# Mutating a minibinder against a tRNA-binding domain

The target is the tRNA-binding domain of methionine–tRNA ligase from Cytophaga hutchinsonii. Its site is built mostly from strands and loops, mixing hydrophobic side chains with polar and charged ones.

Target sequence: DFAKMDIRVATIIAAEKVAKTKKLLKLTLKTGIDERTVVSGIAEHFEPEAIIGQQVSLLANLAPREIKGIVSQGMILMAEDADGSLKFVQPAAVVNAGSMIG

Starting minibinder, 63 residues: MSPEERRELLRRMRELMKKAETKLAEAVNFEFFLLYLEFRRSEEARRMIQEAMEEVRERAFSN

The two are predicted to dock like this:
């Protein structure tokens, strides 16, 4: 009874560190159908201001979870480079937010 | 899915679950998505992979 995974392009329109955590960013994403909050464990790898405007791959149909008082509605995909650094999984060129992946 | 494919999928999923205990869950979930793409013709495999991704997410934030 599980639906097909819903993976789509989203644009980061706001980002901030989650208070009292070292690892978490609160991201606001434009998904083409809504603007939603996703909490992601990437704070040690990225400064919030540096990632605004980036397009990311969003796994959009996960159950909402409350994380540090914030309701998170999805998960962005990151790839780990050989040196341990993280890279966004993103389209090679800018596309409309909400574009389907997969 | 053949029994051999199921066994290999479970082996790869267990490796990713263990990796998630010591690495950033976001990067591990991308690897689960790649498994999903490889096995997406099987409804059973899709279900198993998505459930594992959700479990990794829950563990990443419970500690």
């Amino acid at each position: 009874d599980f639906a097909k995974m819903d993976i789509r392009v989203a644009t980061i329109i706001a980002a901030e560190k989650v208070a009292k955590t070292k690892k978490l960013l609160k991201l606001t994403l434009k998904t083409g159908i809504d603007e939603r909050t996703v909490v992601s464990g990437i704070a040690e790898h990225f400064e919030p201001e540096a990632i605004i405007g980036q397009q990311v791959s969003l796994l959009a149909n996960l159950a909402p979870r409350e994380i540090k008082g914030i309701v998170s509605q999805g998960m962005i995909l990151m790839a780990e480079d050989a040196d341990g650094s993280l890279k966004f999984v993103q389209p090679a060129a800018v596309v409309n937010a909400g574009s389907m992946i997969g | 899915m053949s029994p051999e494919e199921r066994r290999e999928l479970l082996r790869r999923m267990r490796e990713l679950m263990k990796k998630a205990e010591t690495k950033l869950a976001e990067a591990v979930n991308f690897e689960f998505f790649l498994l999903y793409l490889e096995f997406r013709r099987s409804e059973e495999a899709r279900r198993m992979i998505q459930e594992a991704m959700e479990e990794v997410r829950e563990r990443a934030f419970s500690n």

Nothing here is measured: structures and outcomes alike are computed predictions. Every mutation is in the binder, and each variant is compared with the working design, the best so far.

## Phenylalanine 30 to glycine

Q: Phe30, in binder helix 2, rests on target Ala79 and Val89. Is binding weaker or stronger with glycine?

A: Much weaker, as predicted. No reliable pose emerges, probably because glycine both removes the hydrophobic contact and loosens the helix.

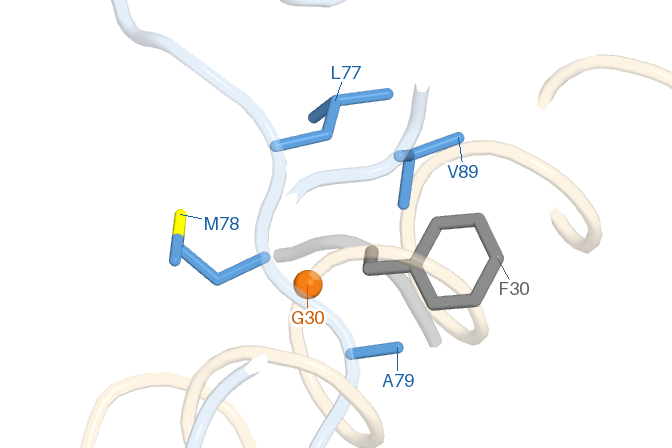
Phenylalanine 30 (gray) to glycine (orange), overlaid on the earlier pose, with target Ala79 and Val89 in blue. Each close-up shows one of several predicted models, with close polar atoms joined by dashes; the text goes by what most predictions agree on, which may be fewer bonds.

## Phenylalanine 30 to glycine, glutamate 58 to aspartate

Q: Binder Glu58, in helix 3, forms a salt bridge with target Arg65. How would you describe the impact of shortening it alongside the glycine mutation?

A: Strongly negative, by prediction, with no dependable pose. Gly30 already does that alone, so aspartate's effect is hidden.

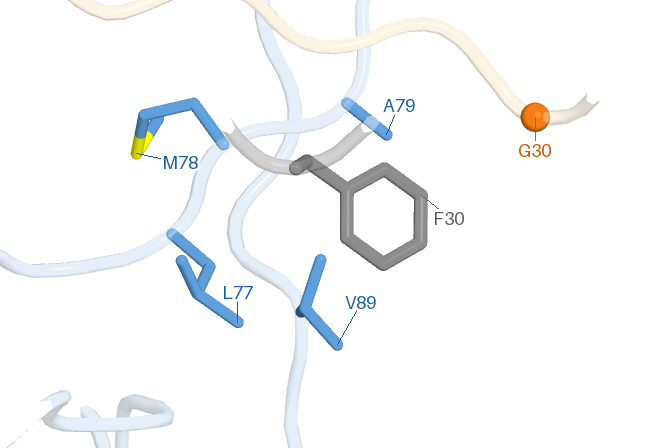
Phenylalanine 30 to glycine, overlaid on the earlier pose near target Ala79 and Val89.

## Phenylalanine 30 to leucine, arginine 57 to lysine

Q: Binder Arg57, in helix 3, hydrogen-bonds to target Ser72 and touches Met75. Would you expect replacing it and Phe30 to destabilise the complex?

A: Yes, the modelled complex is greatly destabilised, its arrangement uncertain. Preserving hydrophobicity and charge is apparently not enough.

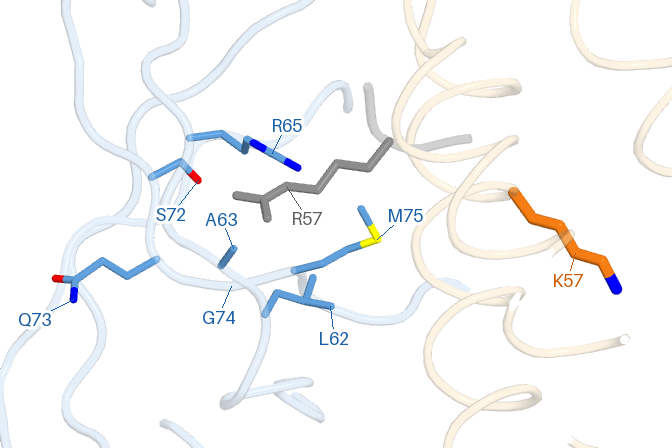
Arginine 57 to lysine, overlaid on the earlier pose near target Ser72 and Met75.

## Lysine 23 to alanine

Q: Lys23, in a binder loop, makes a salt bridge with target Glu80. Does alanine favour binding or disfavour it?

A: It heavily disfavours predicted binding. The binder cannot be placed reliably, suggesting that the charge pair helps position it.

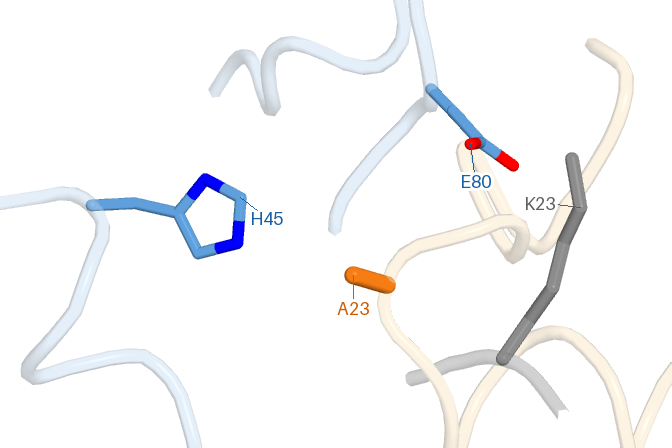
Lysine 23 to alanine, overlaid on the earlier pose near target His45 and Glu80.

## Lysine 23 to alanine, alanine 27 to valine

Q: Binder Ala27, in helix 2, touches target Glu80, as Lys23 does. Does binding survive both mutations intact?

A: No, it is predicted to weaken, though less than with Ala23 alone. Valine's extra hydrophobic surface may partly compensate, but the pose remains doubtful.

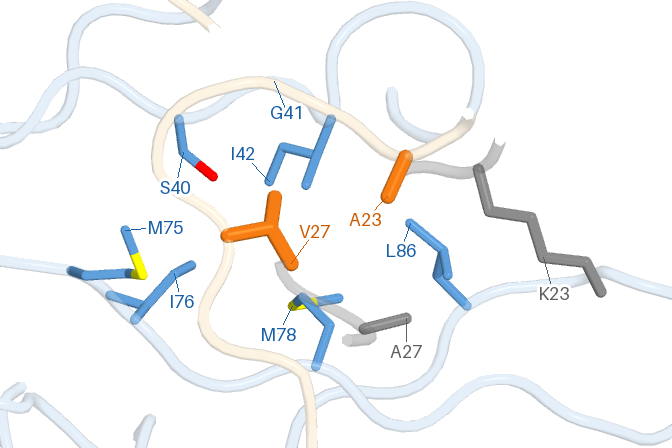
Alanine 27 to valine and lysine 23 to alanine, overlaid on the earlier pose near target Met78 and Leu86.

## Phenylalanine 33 to leucine

Q: Binder Phe33, in helix 2, lies against target Ile7 and Leu77. A quick check on leucine: gain, loss, or wash?

A: A large predicted loss, without a trustworthy pose. The smaller leucine may not span these two strand residues.

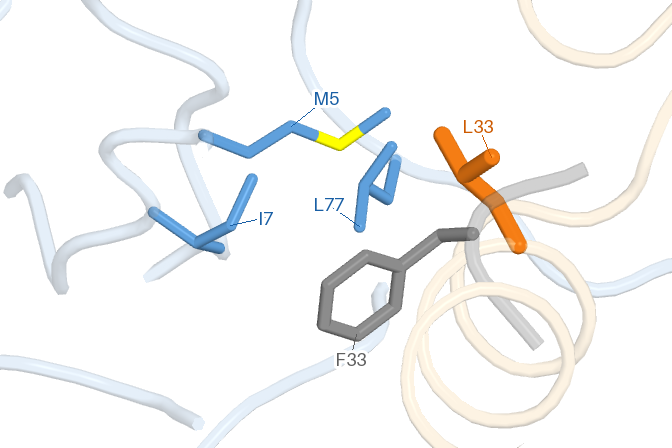
Phenylalanine 33 to leucine, overlaid on the earlier pose near target Ile7 and Leu77.

## Phenylalanine 30 to methionine

Q: Weaker or stronger: the binder with methionine replacing the ring on target Ala79 and Val89?

A: Much weaker in the prediction, and uncertainly placed. A flexible hydrophobic chain seems a poor substitute for a flat, rigid ring.

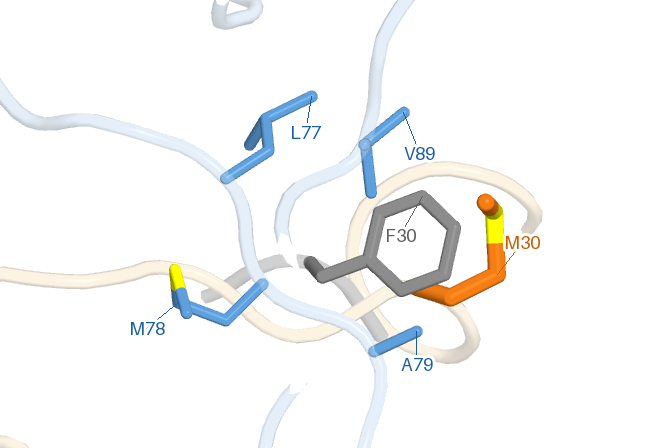
Phenylalanine 30 to methionine, with target Ala79 and Val89.

## Glutamate 26 to phenylalanine, phenylalanine 30 to tyrosine

Q: Binder Glu26, a helical turn before Phe30, contacts target Ile42 and Met78. How would you describe this pair's impact?

A: Negative, by prediction, with no settled pose. The loss is milder than in earlier position 30 variants, perhaps because tyrosine keeps the ring, though the two mutations cannot be separated.

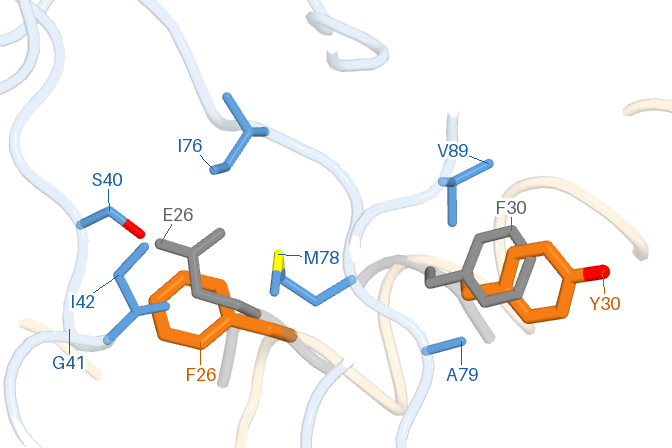
Glutamate 26 to phenylalanine and phenylalanine 30 to tyrosine, with target Ile42, Met78 and Val89.

## Phenylalanine 30 to aspartate, glutamate 54 to arginine

Q: Binder Glu54, in helix 3, leans on target Leu62. Would you expect reversing its charge, while making position 30 acidic, to destabilise the complex?

A: Yes, severe destabilisation is predicted, and no clear pose remains. Burying aspartate against target Ala79 and Val89 is probably costly, although Arg54 may contribute.

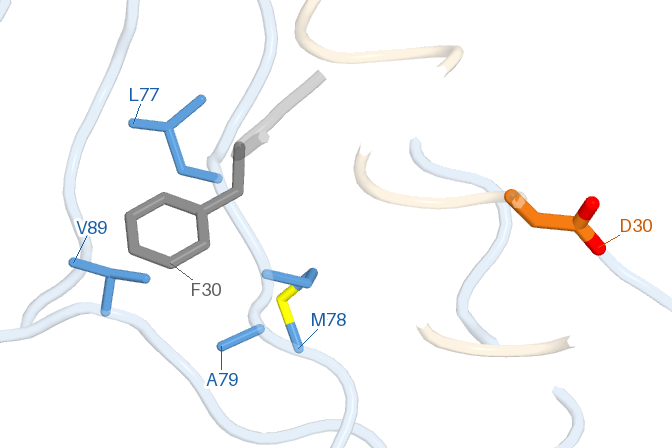
Phenylalanine 30 to aspartate, overlaid on the earlier pose near target Ala79 and Val89.

## Phenylalanine 33 to proline, glutamate 58 to arginine

Q: Binder Phe33 covers target Ile7 and Leu77, while Glu58 pairs with target Arg65. Do these mutations favour binding or disfavour it?

A: They strongly disfavour computed binding, leaving the placement unresolved. Proline may disrupt helix 2, and arginine may repel target Arg65.

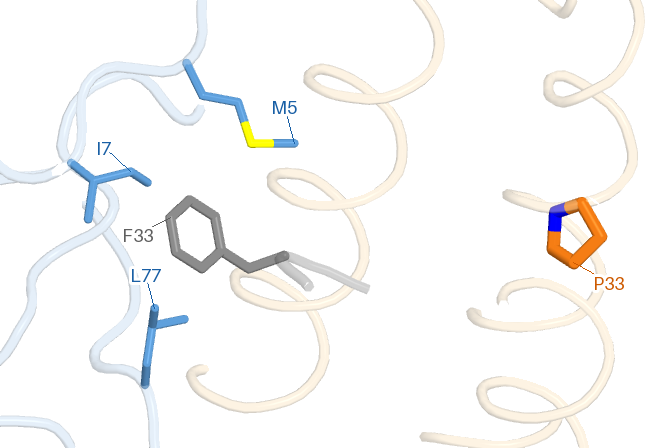
Phenylalanine 33 to proline, overlaid on the earlier pose near target Ile7 and Leu77.

## Glutamine 50 to leucine, arginine 57 to methionine

Q: In binder helix 3, Gln50 touches target Met5, and Arg57 meets target Ser72 and Met75. Does binding survive these replacements intact?

A: Yes, and it is predicted to improve, making this the working design. Leu50 stays on target Met5, while Met57 contacts target Leu62 and Met75. Binder Glu26 gains target Met75, Ile76 and a backbone hydrogen bond with Met78, although binder Glu58 loses its salt bridge. Better hydrophobic matching may explain the gain, but this variant alone cannot credit either mutation.

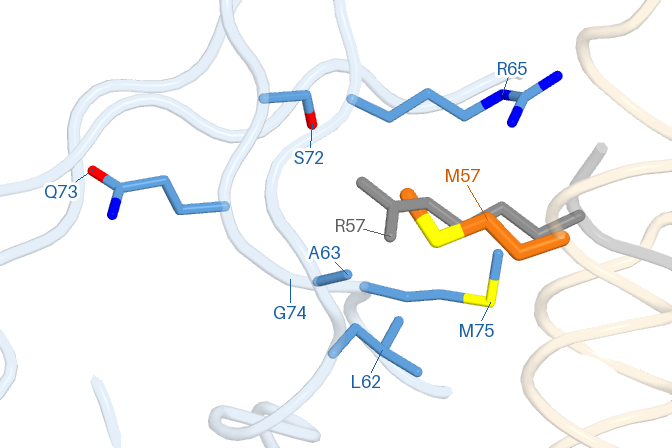
Arginine 57 to methionine, with target Leu62, Ser72 and Met75.

## Phenylalanine 30 to serine, glutamate 58 to aspartate

Q: Binder Phe30 now covers target Leu77, Met78, Ala79 and Val89, and binder Glu58 touches target Arg65. Is this pair a gain, loss, or wash?

A: A predicted loss. Ser30 hydrogen-bonds to the target's Met78 backbone, and Asp58 forms a salt bridge with target Arg65. These polar contacts apparently cannot repay the lost packing.

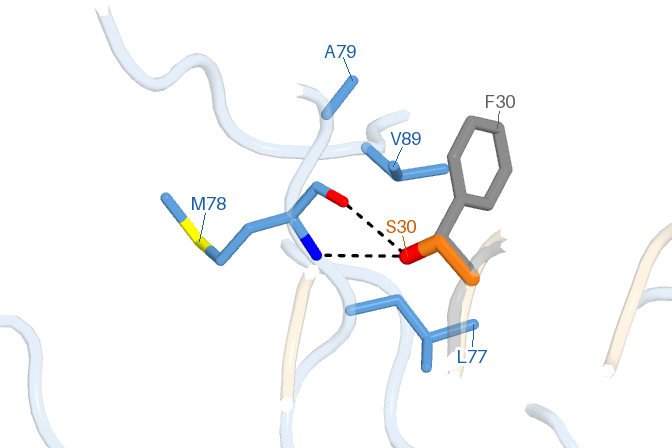
Phenylalanine 30 to serine, with target Leu77, Met78, Ala79 and Val89.

## Phenylalanine 30 to alanine, glutamate 43 to proline

Q: Binder Phe30 fills that same patch, while Glu43, in helix 3, only grazes target Asp1. Weaker or stronger with both mutations?

A: Weaker, as modelled, even though binder Glu58 regains its salt bridge. Ala30 scarcely reaches target Leu77 and Met78, and Pro43 makes no lasting contact. The missing ring is a likely cause, though proline may also strain the helix.

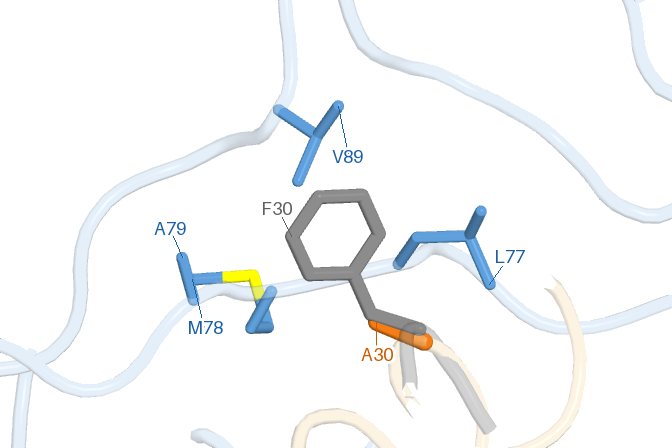
Phenylalanine 30 to alanine, with target Leu77 and Met78.

## Methionine 57 to arginine

Q: Binder Met57 sits against target Leu62 and Met75. How would you describe the impact of returning to arginine?

A: Positive, by prediction, and this becomes the working design. Arg57 keeps both contacts and hydrogen-bonds to the target's Ala63 backbone, while binder Glu58 recovers its salt bridge. Arginine probably suits this spot by combining a long carbon chain with a polar tip. Only Leu50 now differs from the start, so it evidently supplies the earlier gain.

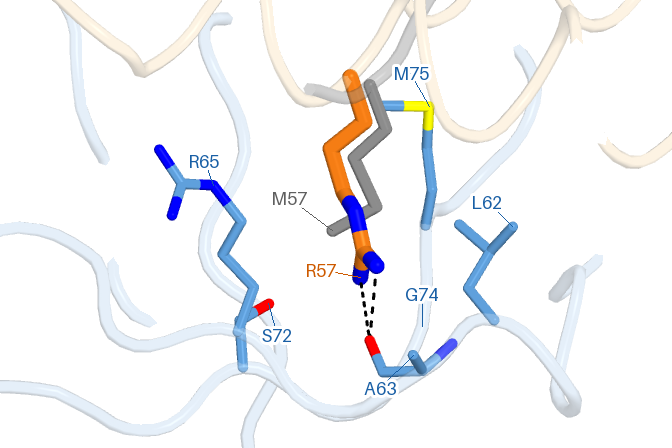
Methionine 57 to arginine, with target Leu62, Ala63 and Met75.

## Leucine 24 to phenylalanine

Q: Binder Leu24, in a loop, touches target Gly41 and Leu86. Would you expect phenylalanine to destabilise the complex?

A: No, predicted stability stays about the same, and leucine is kept. Phe24 contacts target His45, Glu80 and Leu86, and its backbone hydrogen-bonds to Glu80, but binder Lys23 loses its salt bridge. Gains and losses plausibly cancel.

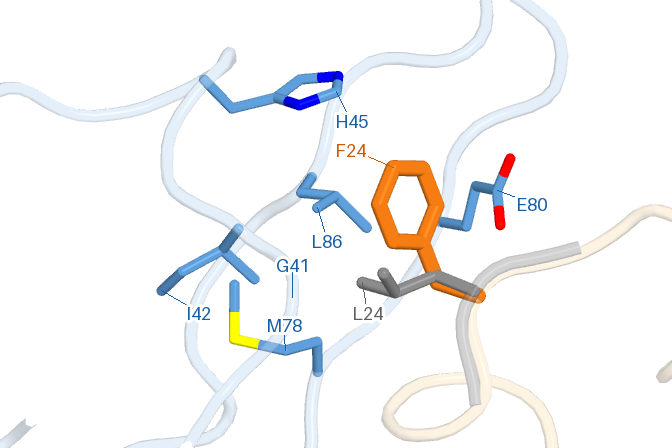
Leucine 24 to phenylalanine, with target His45, Glu80 and Leu86.

## Alanine 25 to tryptophan

Q: Binder Ala25, in helix 2, touches target Met75. Does tryptophan favour binding or disfavour it?

A: It sharply disfavours predicted binding, so alanine stays. Trp25 still meets Met75, but binder Glu26 loses that contact, Met53 leaves target Leu59, and Glu54 loses its hydrogen bond to the target's Ala63 backbone. The bulky ring may wedge the surfaces apart.

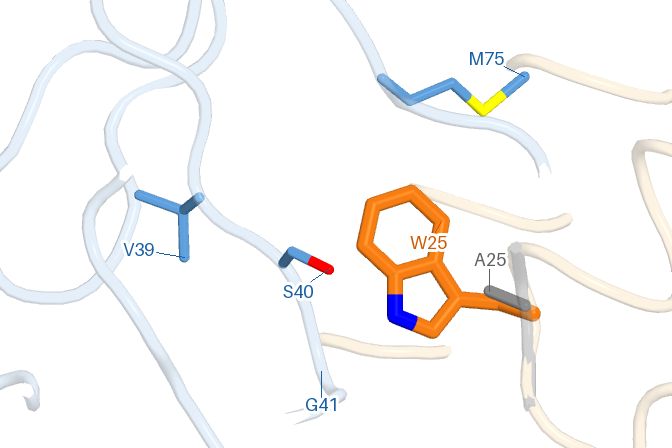
Alanine 25 to tryptophan, with target Ser40 and Met75.

## Alanine 27 to isoleucine, leucine 50 to phenylalanine

Q: Binder Ala27 only brushes target Met78 and Glu80, while Leu50 rests on target Met5. Does binding survive enlarging both?

A: Yes, and predicted binding improves greatly, so both are kept. Ile27 nestles against target Met78, Glu80 and Leu86, and Phe50 reaches target Phe2, Met5, Asn61 and Leu62. Contacts with target Gly41 and Val39 are lost elsewhere. Both side chains seem to fill spare room, though their separate contributions are unknown.

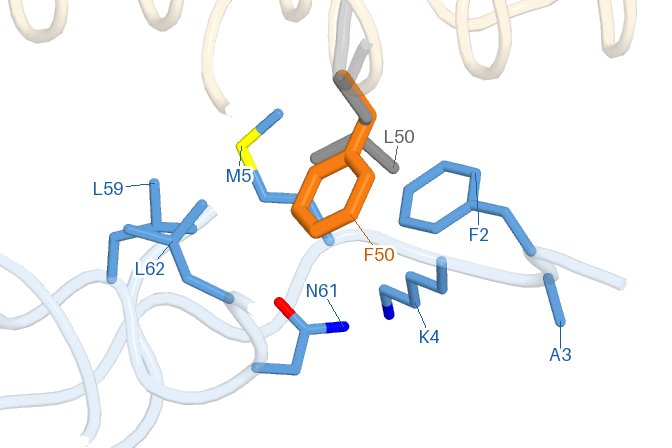
Leucine 50 to phenylalanine, with target Phe2, Met5, Asn61 and Leu62.

## The resulting design

The best design overall carries alanine 27 to isoleucine and glutamine 50 to phenylalanine. Its interface is confidently modelled, and its predicted binding is far better than the start's.

Final sequence: MSPEERRELLRRMRELMKKAETKLAEIVNFEFFLLYLEFRRSEEARRMIFEAMEEVRERAFSN

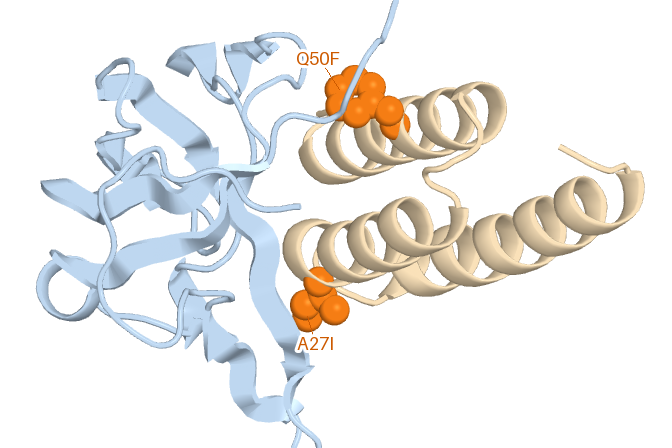
The whole final complex, with the target pale blue, the binder pale orange, and side chains that differ from the start as orange spheres.

## What this target wants from a binder

The predictions favour a hydrophobic centre, with binder Phe30 over target Leu77, Met78, Ala79 and Val89, and binder Phe33 over target Ile7 and Leu77. Every variant replacing either ring fares worse. They also favour a hydrophobic residue at binder position 50, beside target Met5, and the best combination tried pairs phenylalanine there with isoleucine at 27.

Around that centre, they favour long, charged side chains with specific partners: Lys23 with target Glu80, and Arg57 with the target's Ala63 backbone. Binder Glu26, Glu54 and Glu58 add polar contacts, though none is mutated alone.

They disfavour tryptophan in place of the small Ala25, removing Lys23, and trading aromatic packing for small, polar or even other hydrophobic side chains. Extra bulk seems to help only where the target leaves room for it.